The nanobody covers a patch of loops and strands on a DUF4176 domain-containing protein from Bombilactobacillus thymidiniphilus, a surface that mixes polar, hydrophobic and acidic side chains. All structures and binding effects described here are computed estimates, and would need confirming by experiment.

Target sequence: MNDTILPIGSIVTLQQSTAVPVMIINRTPLYYEKDKCLGYVDYSSVLYPEGLDGDGQELYYFNQEDIADILFLGYRDAEELEFENNYDDIKATFKYPKLTIPVADSDTNPEN

Starting nanobody: QVQLVESGGGLVQPGGSLRLSCVASGFTSSPYEDNWFRQAPGKEREFVAGVVGSRGRTYYADSVKGRFTVSRDDAKNTVYLQMNSLKPEDTGVYYCKRSRPGLSWALWGQGTQVTVSS

Predicted structure:
């Protein structure tokens, strides 16, 4: 798999989803469950082409290893290239762990 | 705590119809991807139909397009599969699967048998 972090605006498919593609809107988002930060992942995204729903709440989180295909690569300028080149260093400054394969505890331990 | 329970399977003649239900309980988060899969004896489980996101976009395997309809009733926490114009090749155990795009987990129901035969 490609280990390079993808730019915002990239459109990908995911290995464990039969749904249509998602568009990346953030890198290193924090993942929360019941107001508690569990860690970060590589990406948050929206369904493509729907975008955010009317509530602005429909975000989908995943890591580099969850990507199946890259359908469109987002725009890269000099600032984006700098972010990508420094991504490992940026991750090393986080006080939260990286979630590898987010466990389904929100769905196997209902939050209500 | 969380579970999926399918129902509505049975024996039906070719050309007939069945409506499967998948009742989801214990879930607090949306949006979800809810899929139906089926498995015939000796074959791998194959995708049938699904619904994703708050807007409920649906998608289908080519083999069932025009004959099957997936829908979701959020008030009843239920996903349906309406199967029309059934053929013998539709025979199998039908499973409801719930996941969220991007997460590696999936929850499967127990399955319900659909048999299409004269």
């Amino acid at each position: 798999m490609n280990d390079t972090i993808l730019p915002i605006g990239s459109i990908v498919t995911l290995q464990q989803s039969t749904a249509v593609p998602v568009m990346i809107i953030n890198r290193t988002p924090l993942y929360y469950e019941k107001d508690k930060c569990l860690g970060y992942v590589d990406y948050s995204s929206v369904l493509y082409p729907e975008g955010l729903d009317g509530d602005g709440q429909e975000l989908y989180y995943f890591n580099q290893e969850d990507i199946a295909d890259i359908l469109f690569l987002g725009y890269r300028d000099a600032e984006e290239l700098e972010f990508e080149n420094n991504y490992d260093d940026i991750k090393a400054t986080f006080k939260y762990p990286k979630l590898t394969i987010p466990v389904a505890d929100s769905d196997t331990n209902p939050e209500n | 705590q969380v579970q999926l329970v399918e129902s509505g399977g049975g024996l039906v003649q070719p050309g007939g119809s069945l409506r499967l239900s998948c009742v989801a309980s214990g879930f607090t988060s949306s949006p979800y991807e809810d899929n139906w899969f089926r498995q015939a004896p000796g074959k791998e489980r194959e995708f049938v139909a699904g619904v994703v996101g708050s807007r409920g976009r649906t998608y289908y395997a080519d083999s069932v397009k025009g004959r099957f309809t997936v829908s979701r009733d959020d008030a009843k926490n239920t996903v349906y599969l309406q199967m029309n114009s059934l053929k013998p090749e539709d025979t199998g155990v039908y499973y409801c699967k719930r996941s969220r795009p991007g997460l590696s987990w999936a929850l499967w129901g127990q399955g319900t048998q659909v048999t299409v035969s004269s």

Numbering runs sequentially along each chain, without an antibody scheme. Each step edits the current lead, initially the starting nanobody, and is judged against it.

## Step 1: F27N/V52K

F27N/V52K is predicted to be strongly deleterious and is dropped. Binder Phe27 in CDR1 only grazes target Asp107, but Val52 in CDR2 rests against target Ala19 and Leu47. The variant cannot be placed reliably. A lysine charge on that hydrophobic patch is a plausible cause, though either edit could be responsible.

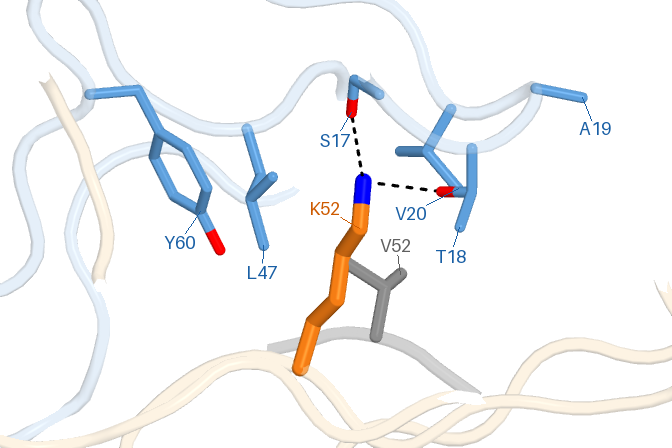
V52K near target Ala19 and Leu47, with the old side chain gray, the new one orange and target residues blue. Dashes in these pictures mark polar contacts in a single prediction; some don't hold up in repeat predictions, and the text doesn't count them.

## Step 2: R57V

With R57V, predicted affinity falls, so the lead stands. Binder Arg57 in CDR2 lies against target Val20, hydrogen-bonds to the Tyr48 backbone and forms a salt bridge with Glu50. Valine can supply neither polar interaction, which probably explains why no dependable binding mode emerges.

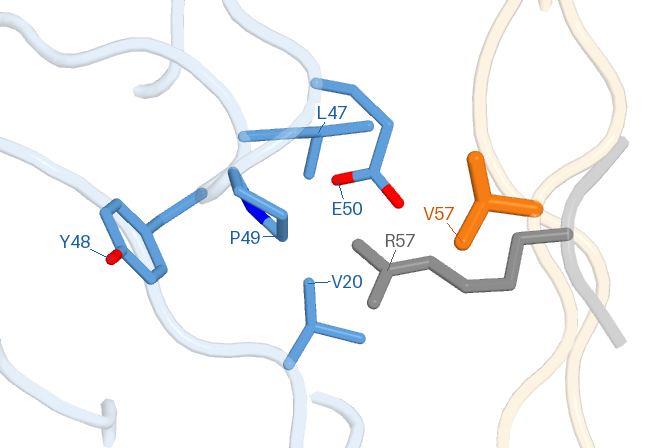
R57V beside target Val20, Tyr48 and Glu50.

## Step 3: T28H

T28H is predicted to be neutral and is not kept. In CDR1, the threonine brushes target Ser106 and the histidine brushes Asn112, while binder Val52 picks up target Val20. Position 28 seems too peripheral for this swap to matter.

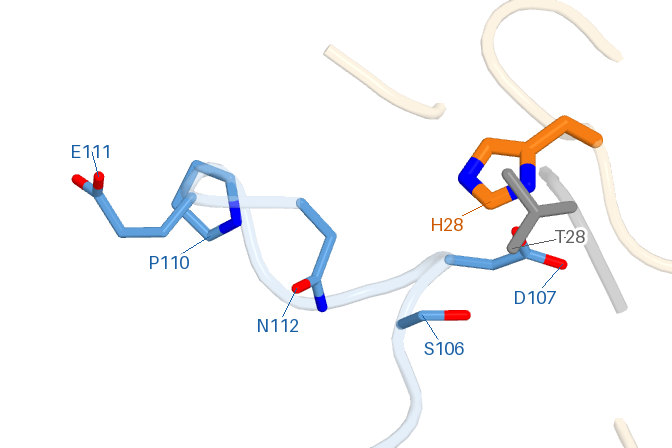
T28H near target Ser106 and Asn112.

## Step 4: R57L

R57L is expected to reduce affinity sharply and is discarded. Leucine is longer than valine but equally unable to bond with target Glu50 or the Tyr48 backbone, and the placement is again uncertain. Together, the two substitutions suggest that hydrophobic contact cannot replace arginine's charged tip.

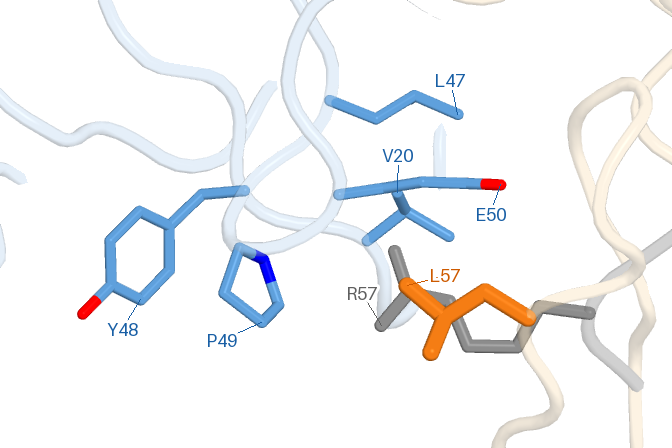
R57L with target Val20, Tyr48 and Glu50.

## Step 5: G102L/W105H

G102L/W105H leaves predicted affinity about level, and the lead stays. In CDR3, Leu102 settles against target Leu14, Phe62 and Ile101, which glycine hardly reached. His105 finds no lasting partner, where tryptophan skimmed target Val103 and Ala104. The binder also shifts, and its Asn35 loses a hydrogen bond to target Thr18, so gains and losses may cancel.

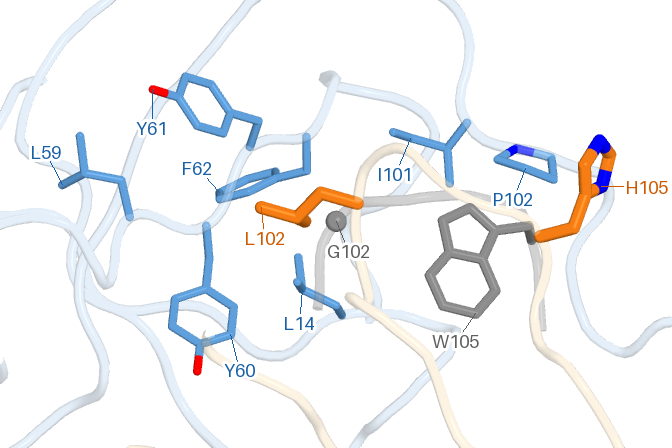
G102L/W105H near target Leu14, Phe62 and Ile101, with the old binder laid onto the new pose.

## Step 6: T28F/G53L/R55K

For T28F/G53L/R55K, predicted affinity falls steeply, and the edits are dropped. Binder Thr28 is peripheral, Gly53 in CDR2 sits just off target Leu47, Glu58 and Tyr60, and Arg55 leans on target Asp53. No credible complex results. Leucine may crowd the space glycine leaves, but the individual effects cannot be separated.

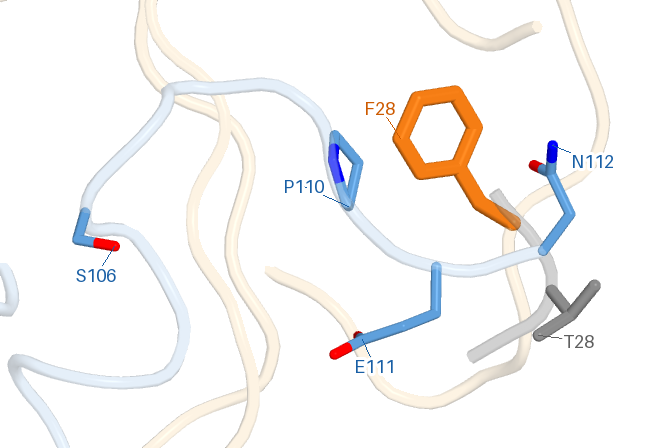
T28F near target Ser106, Pro110 and Asn112.

## Step 7: S54M

S54M is predicted to be neutral and is left behind. Binder Ser54 in CDR2 hydrogen-bonds to target Asp53 and Glu58. Methionine gives up the side-chain bonds but keeps the backbone bond to Glu58 and lies against that residue, suggesting that the hydroxyl is dispensable.

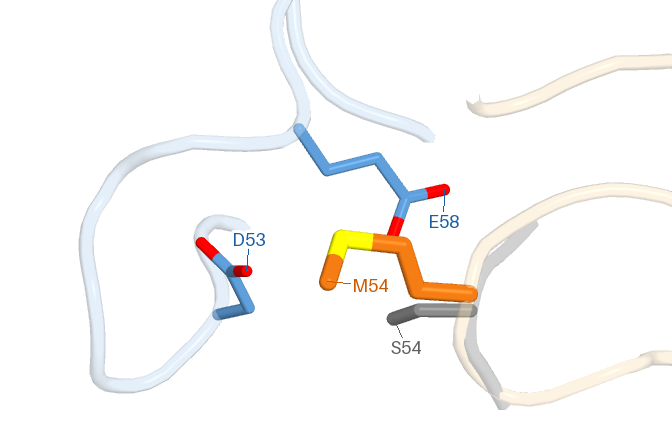
S54M beside target Asp53 and Glu58.

## Step 8: E33F/R55S

E33F/R55S is expected to reduce affinity, so the lead is unchanged. Binder Glu33 in CDR1 hydrogen-bonds to target Ser17 and Thr18 and to the backbone of Thr18 and Ala19. Phenylalanine cannot reproduce that network, and serine at 55 lacks arginine's reach toward target Asp53. Either loss might explain the poorly defined complex.

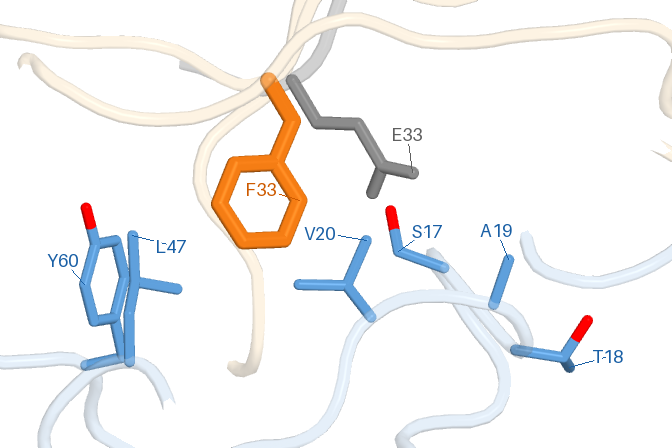
E33F against target Ser17, Thr18 and Ala19.

## Step 9: P31V/S54T

Predicted affinity holds steady with P31V/S54T, which is not adopted. Binder Val31 in CDR1 meets target Glu58 and Tyr60 as proline did. Thr54 keeps the bonds to Glu58 but not to Asp53, while binder Arg55 gains one to the target Glu50 backbone. These modest swaps appear to preserve most of the local fit.

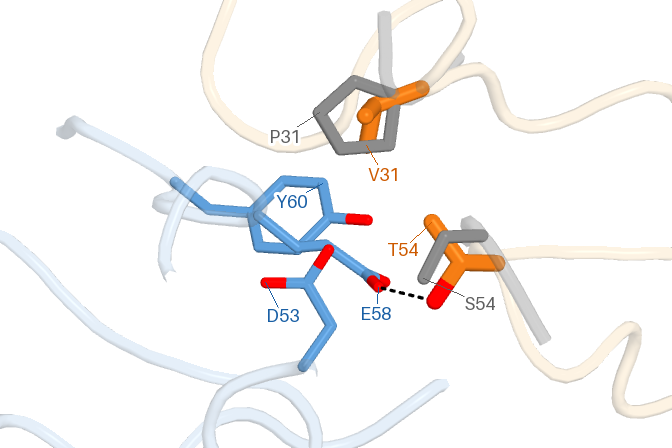
P31V/S54T with target Asp53, Glu58 and Tyr60.

## Step 10: T28L/Y32R/L103I

T28L/Y32R/L103I is predicted to be beneficial and becomes the current lead. In CDR3, Leu103 made only glancing contact with target Gln16 and Tyr61. With the binder shifted, Ile103 nestles among target Tyr31, Val41, Tyr61 and Leu99, and pairs backbone to backbone with the Tyr61 strand.

In CDR1, Leu28 has no persistent contact, and Arg32 trades tyrosine's hydrogen bond to target Asp107 for a faint touch on Tyr60. The new hydrophobic seat and strand pairing likely outweigh the bonds lost, although no variant tests L103I alone.

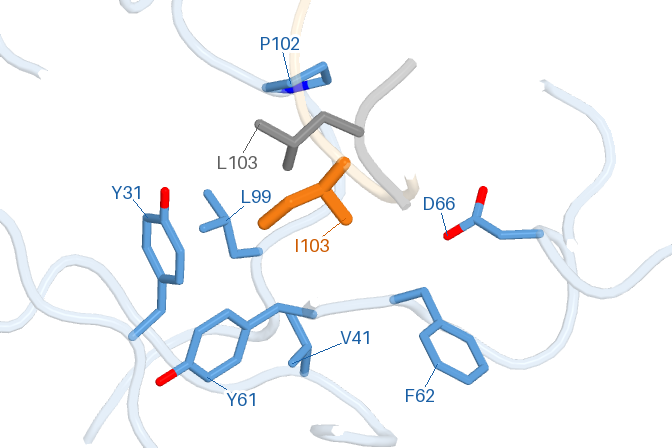
L103I among target Tyr31, Val41, Tyr61 and Leu99.

## Step 11: R32M/Y59R

Predicted affinity rises with R32M/Y59R, and both edits are carried forward. Where binder Arg32 scarcely met the target, the flexible, uncharged Met32 fits against target Val20, Val22, Leu47 and Tyr60. In CDR2, Arg59 keeps tyrosine's contact with target Val20 and adds hydrogen bonds to the side chain and backbone of Thr18. Each residue suits its surroundings, so both may contribute.

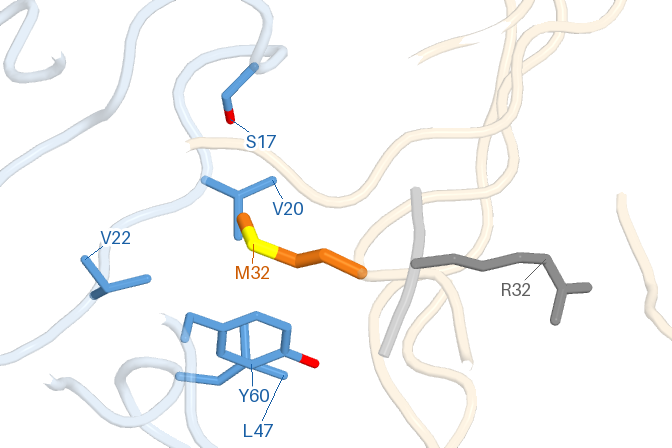
R32M with target Val20, Val22, Leu47 and Tyr60.

## Step 12: S29G/G53Y

S29G/G53Y is predicted to be highly deleterious and is set aside. Binder Ser29 in CDR1 gives up its hydrogen bond to target Asp105, and a large ring replaces Gly53 beside target Leu47, Glu58 and Tyr60. The binding mode becomes unresolved. As in step 6, crowding at 53 is plausible but unproven.

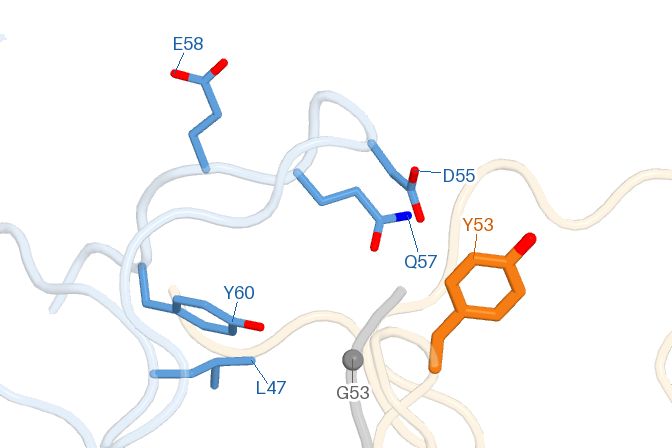
G53Y near target Leu47, Glu58 and Tyr60.

## Step 13: E33S/R100W

E33S/R100W is expected to reduce affinity greatly and is not retained. Serine is probably too short for binder Glu33's bonds to target Ser17 and Thr18. Tryptophan displaces CDR3's Arg100, which bonds to the target Leu59 backbone and lies along Tyr60. Disturbing both polar anchors could explain why the variant finds no convincing position.

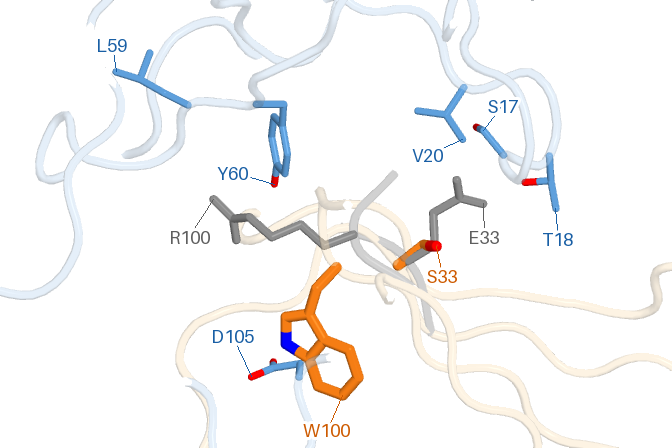
E33S/R100W near target Ser17, Thr18, Leu59 and Tyr60, with the variant laid onto the earlier design's pose.

## Step 14: S54N/A106I

S54N/A106I is expected to enhance affinity and gives the new lead. Binder Asn54 loses serine's hydrogen bonds to target Glu58, while Ile106 in CDR3 presses against target Gln16 and Val103, where alanine only grazed Gln16. Elsewhere, binder Arg100 forms a salt bridge with Glu58, Lys97 bonds to the Gln16 backbone, and framework Phe37 meets target Thr18. The gain may come from this closer overall fit.

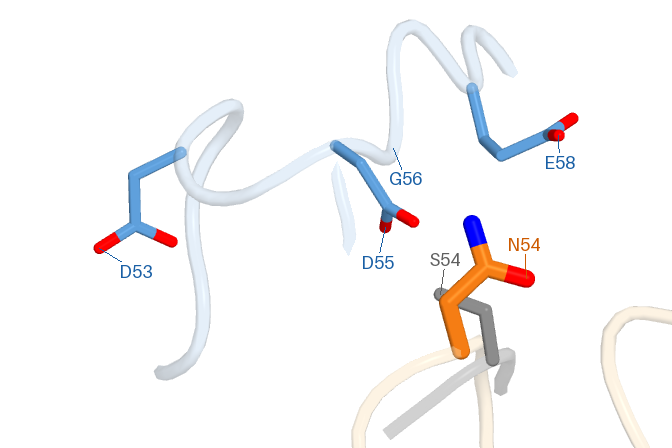
S54N near target Asp53 and Glu58.

## Step 15: S30N/G102M

S30N/G102M brings a large fall in predicted affinity, and the lead stands. Binder position 30 in CDR1 stays marginal, near target Glu58. Unlike glycine, Met102 makes substantial contact with target Leu14, Gln16, Tyr61, Phe62 and Ile101, but binder Glu33 loses its bonds to target Thr18, and Met32 leaves target Val20. As in step 5, filling this space coincides with lost bonds to Thr18. The cost may lie there, though that earlier pair was tolerated.

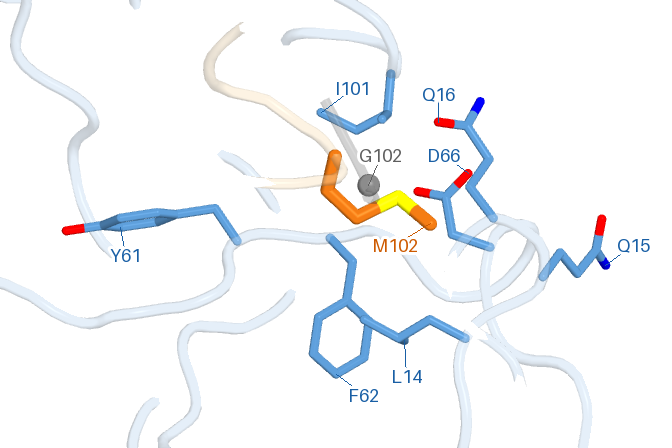
G102M among target Leu14, Gln16, Tyr61, Phe62 and Ile101.

## Step 16: W105F

W105F is predicted to be beneficial and is kept. Binder Trp105 in CDR3 only skims target Val103, and the smaller phenylalanine has no consistent target contact. The contacts do not explain this gain.

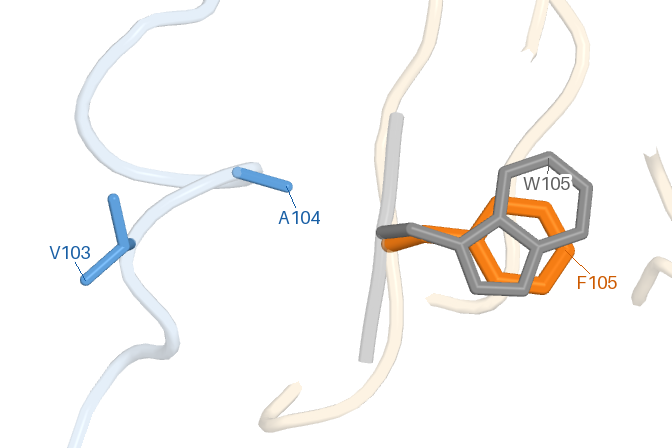
W105F near target Val103 and Ala104.

## What the target wants

The best design is the lead from step 16, carrying T28L/Y32M/S54N/Y59R/L103I/W105F/A106I relative to the start. Its predicted affinity is far higher, and its interface is modelled with confidence.

Final nanobody: QVQLVESGGGLVQPGGSLRLSCVASGFLSSPMEDNWFRQAPGKEREFVAGVVGNRGRTRYADSVKGRFTVSRDDAKNTVYLQMNSLKPEDTGVYYCKRSRPGISFILWGQGTQVTVSS

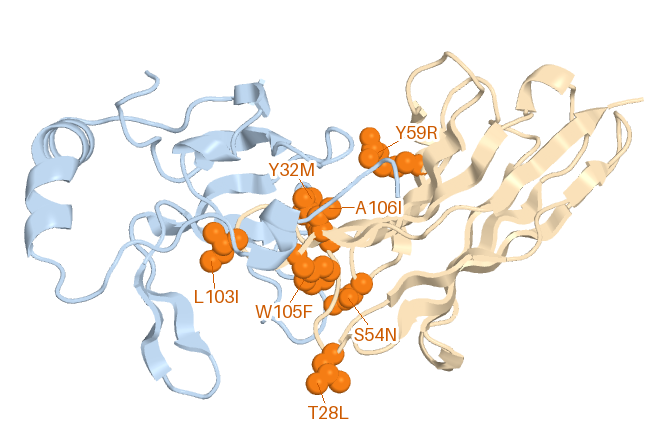
The whole final complex, with the target pale blue, the binder pale orange and side chains that differ from the start as orange spheres.

The predictions favor hydrophobic side chains on the target's nonpolar patches: binder Met32 and Val52 around target Val20 and Leu47, and Ile103 among target Tyr31, Val41, Tyr61 and Leu99, with its backbone paired to Tyr61. Binder Ile106 adds contact at target Gln16.

Around these they favor long polar side chains. Binder Glu33 and Arg59 hold the target's Thr18 loop, while Arg55, Arg57 and Arg100 meet target Asp53, Glu50 and Glu58, respectively. Binder positions 28 and 54 are more permissive.

The clearest thing to avoid is an aliphatic replacement for Arg57. On weaker evidence from combined edits, the predictions also disfavor replacing Glu33 or Arg100, putting a charge at 52, enlarging Gly53, and adding bulk at 102 at the expense of the bonds to target Thr18.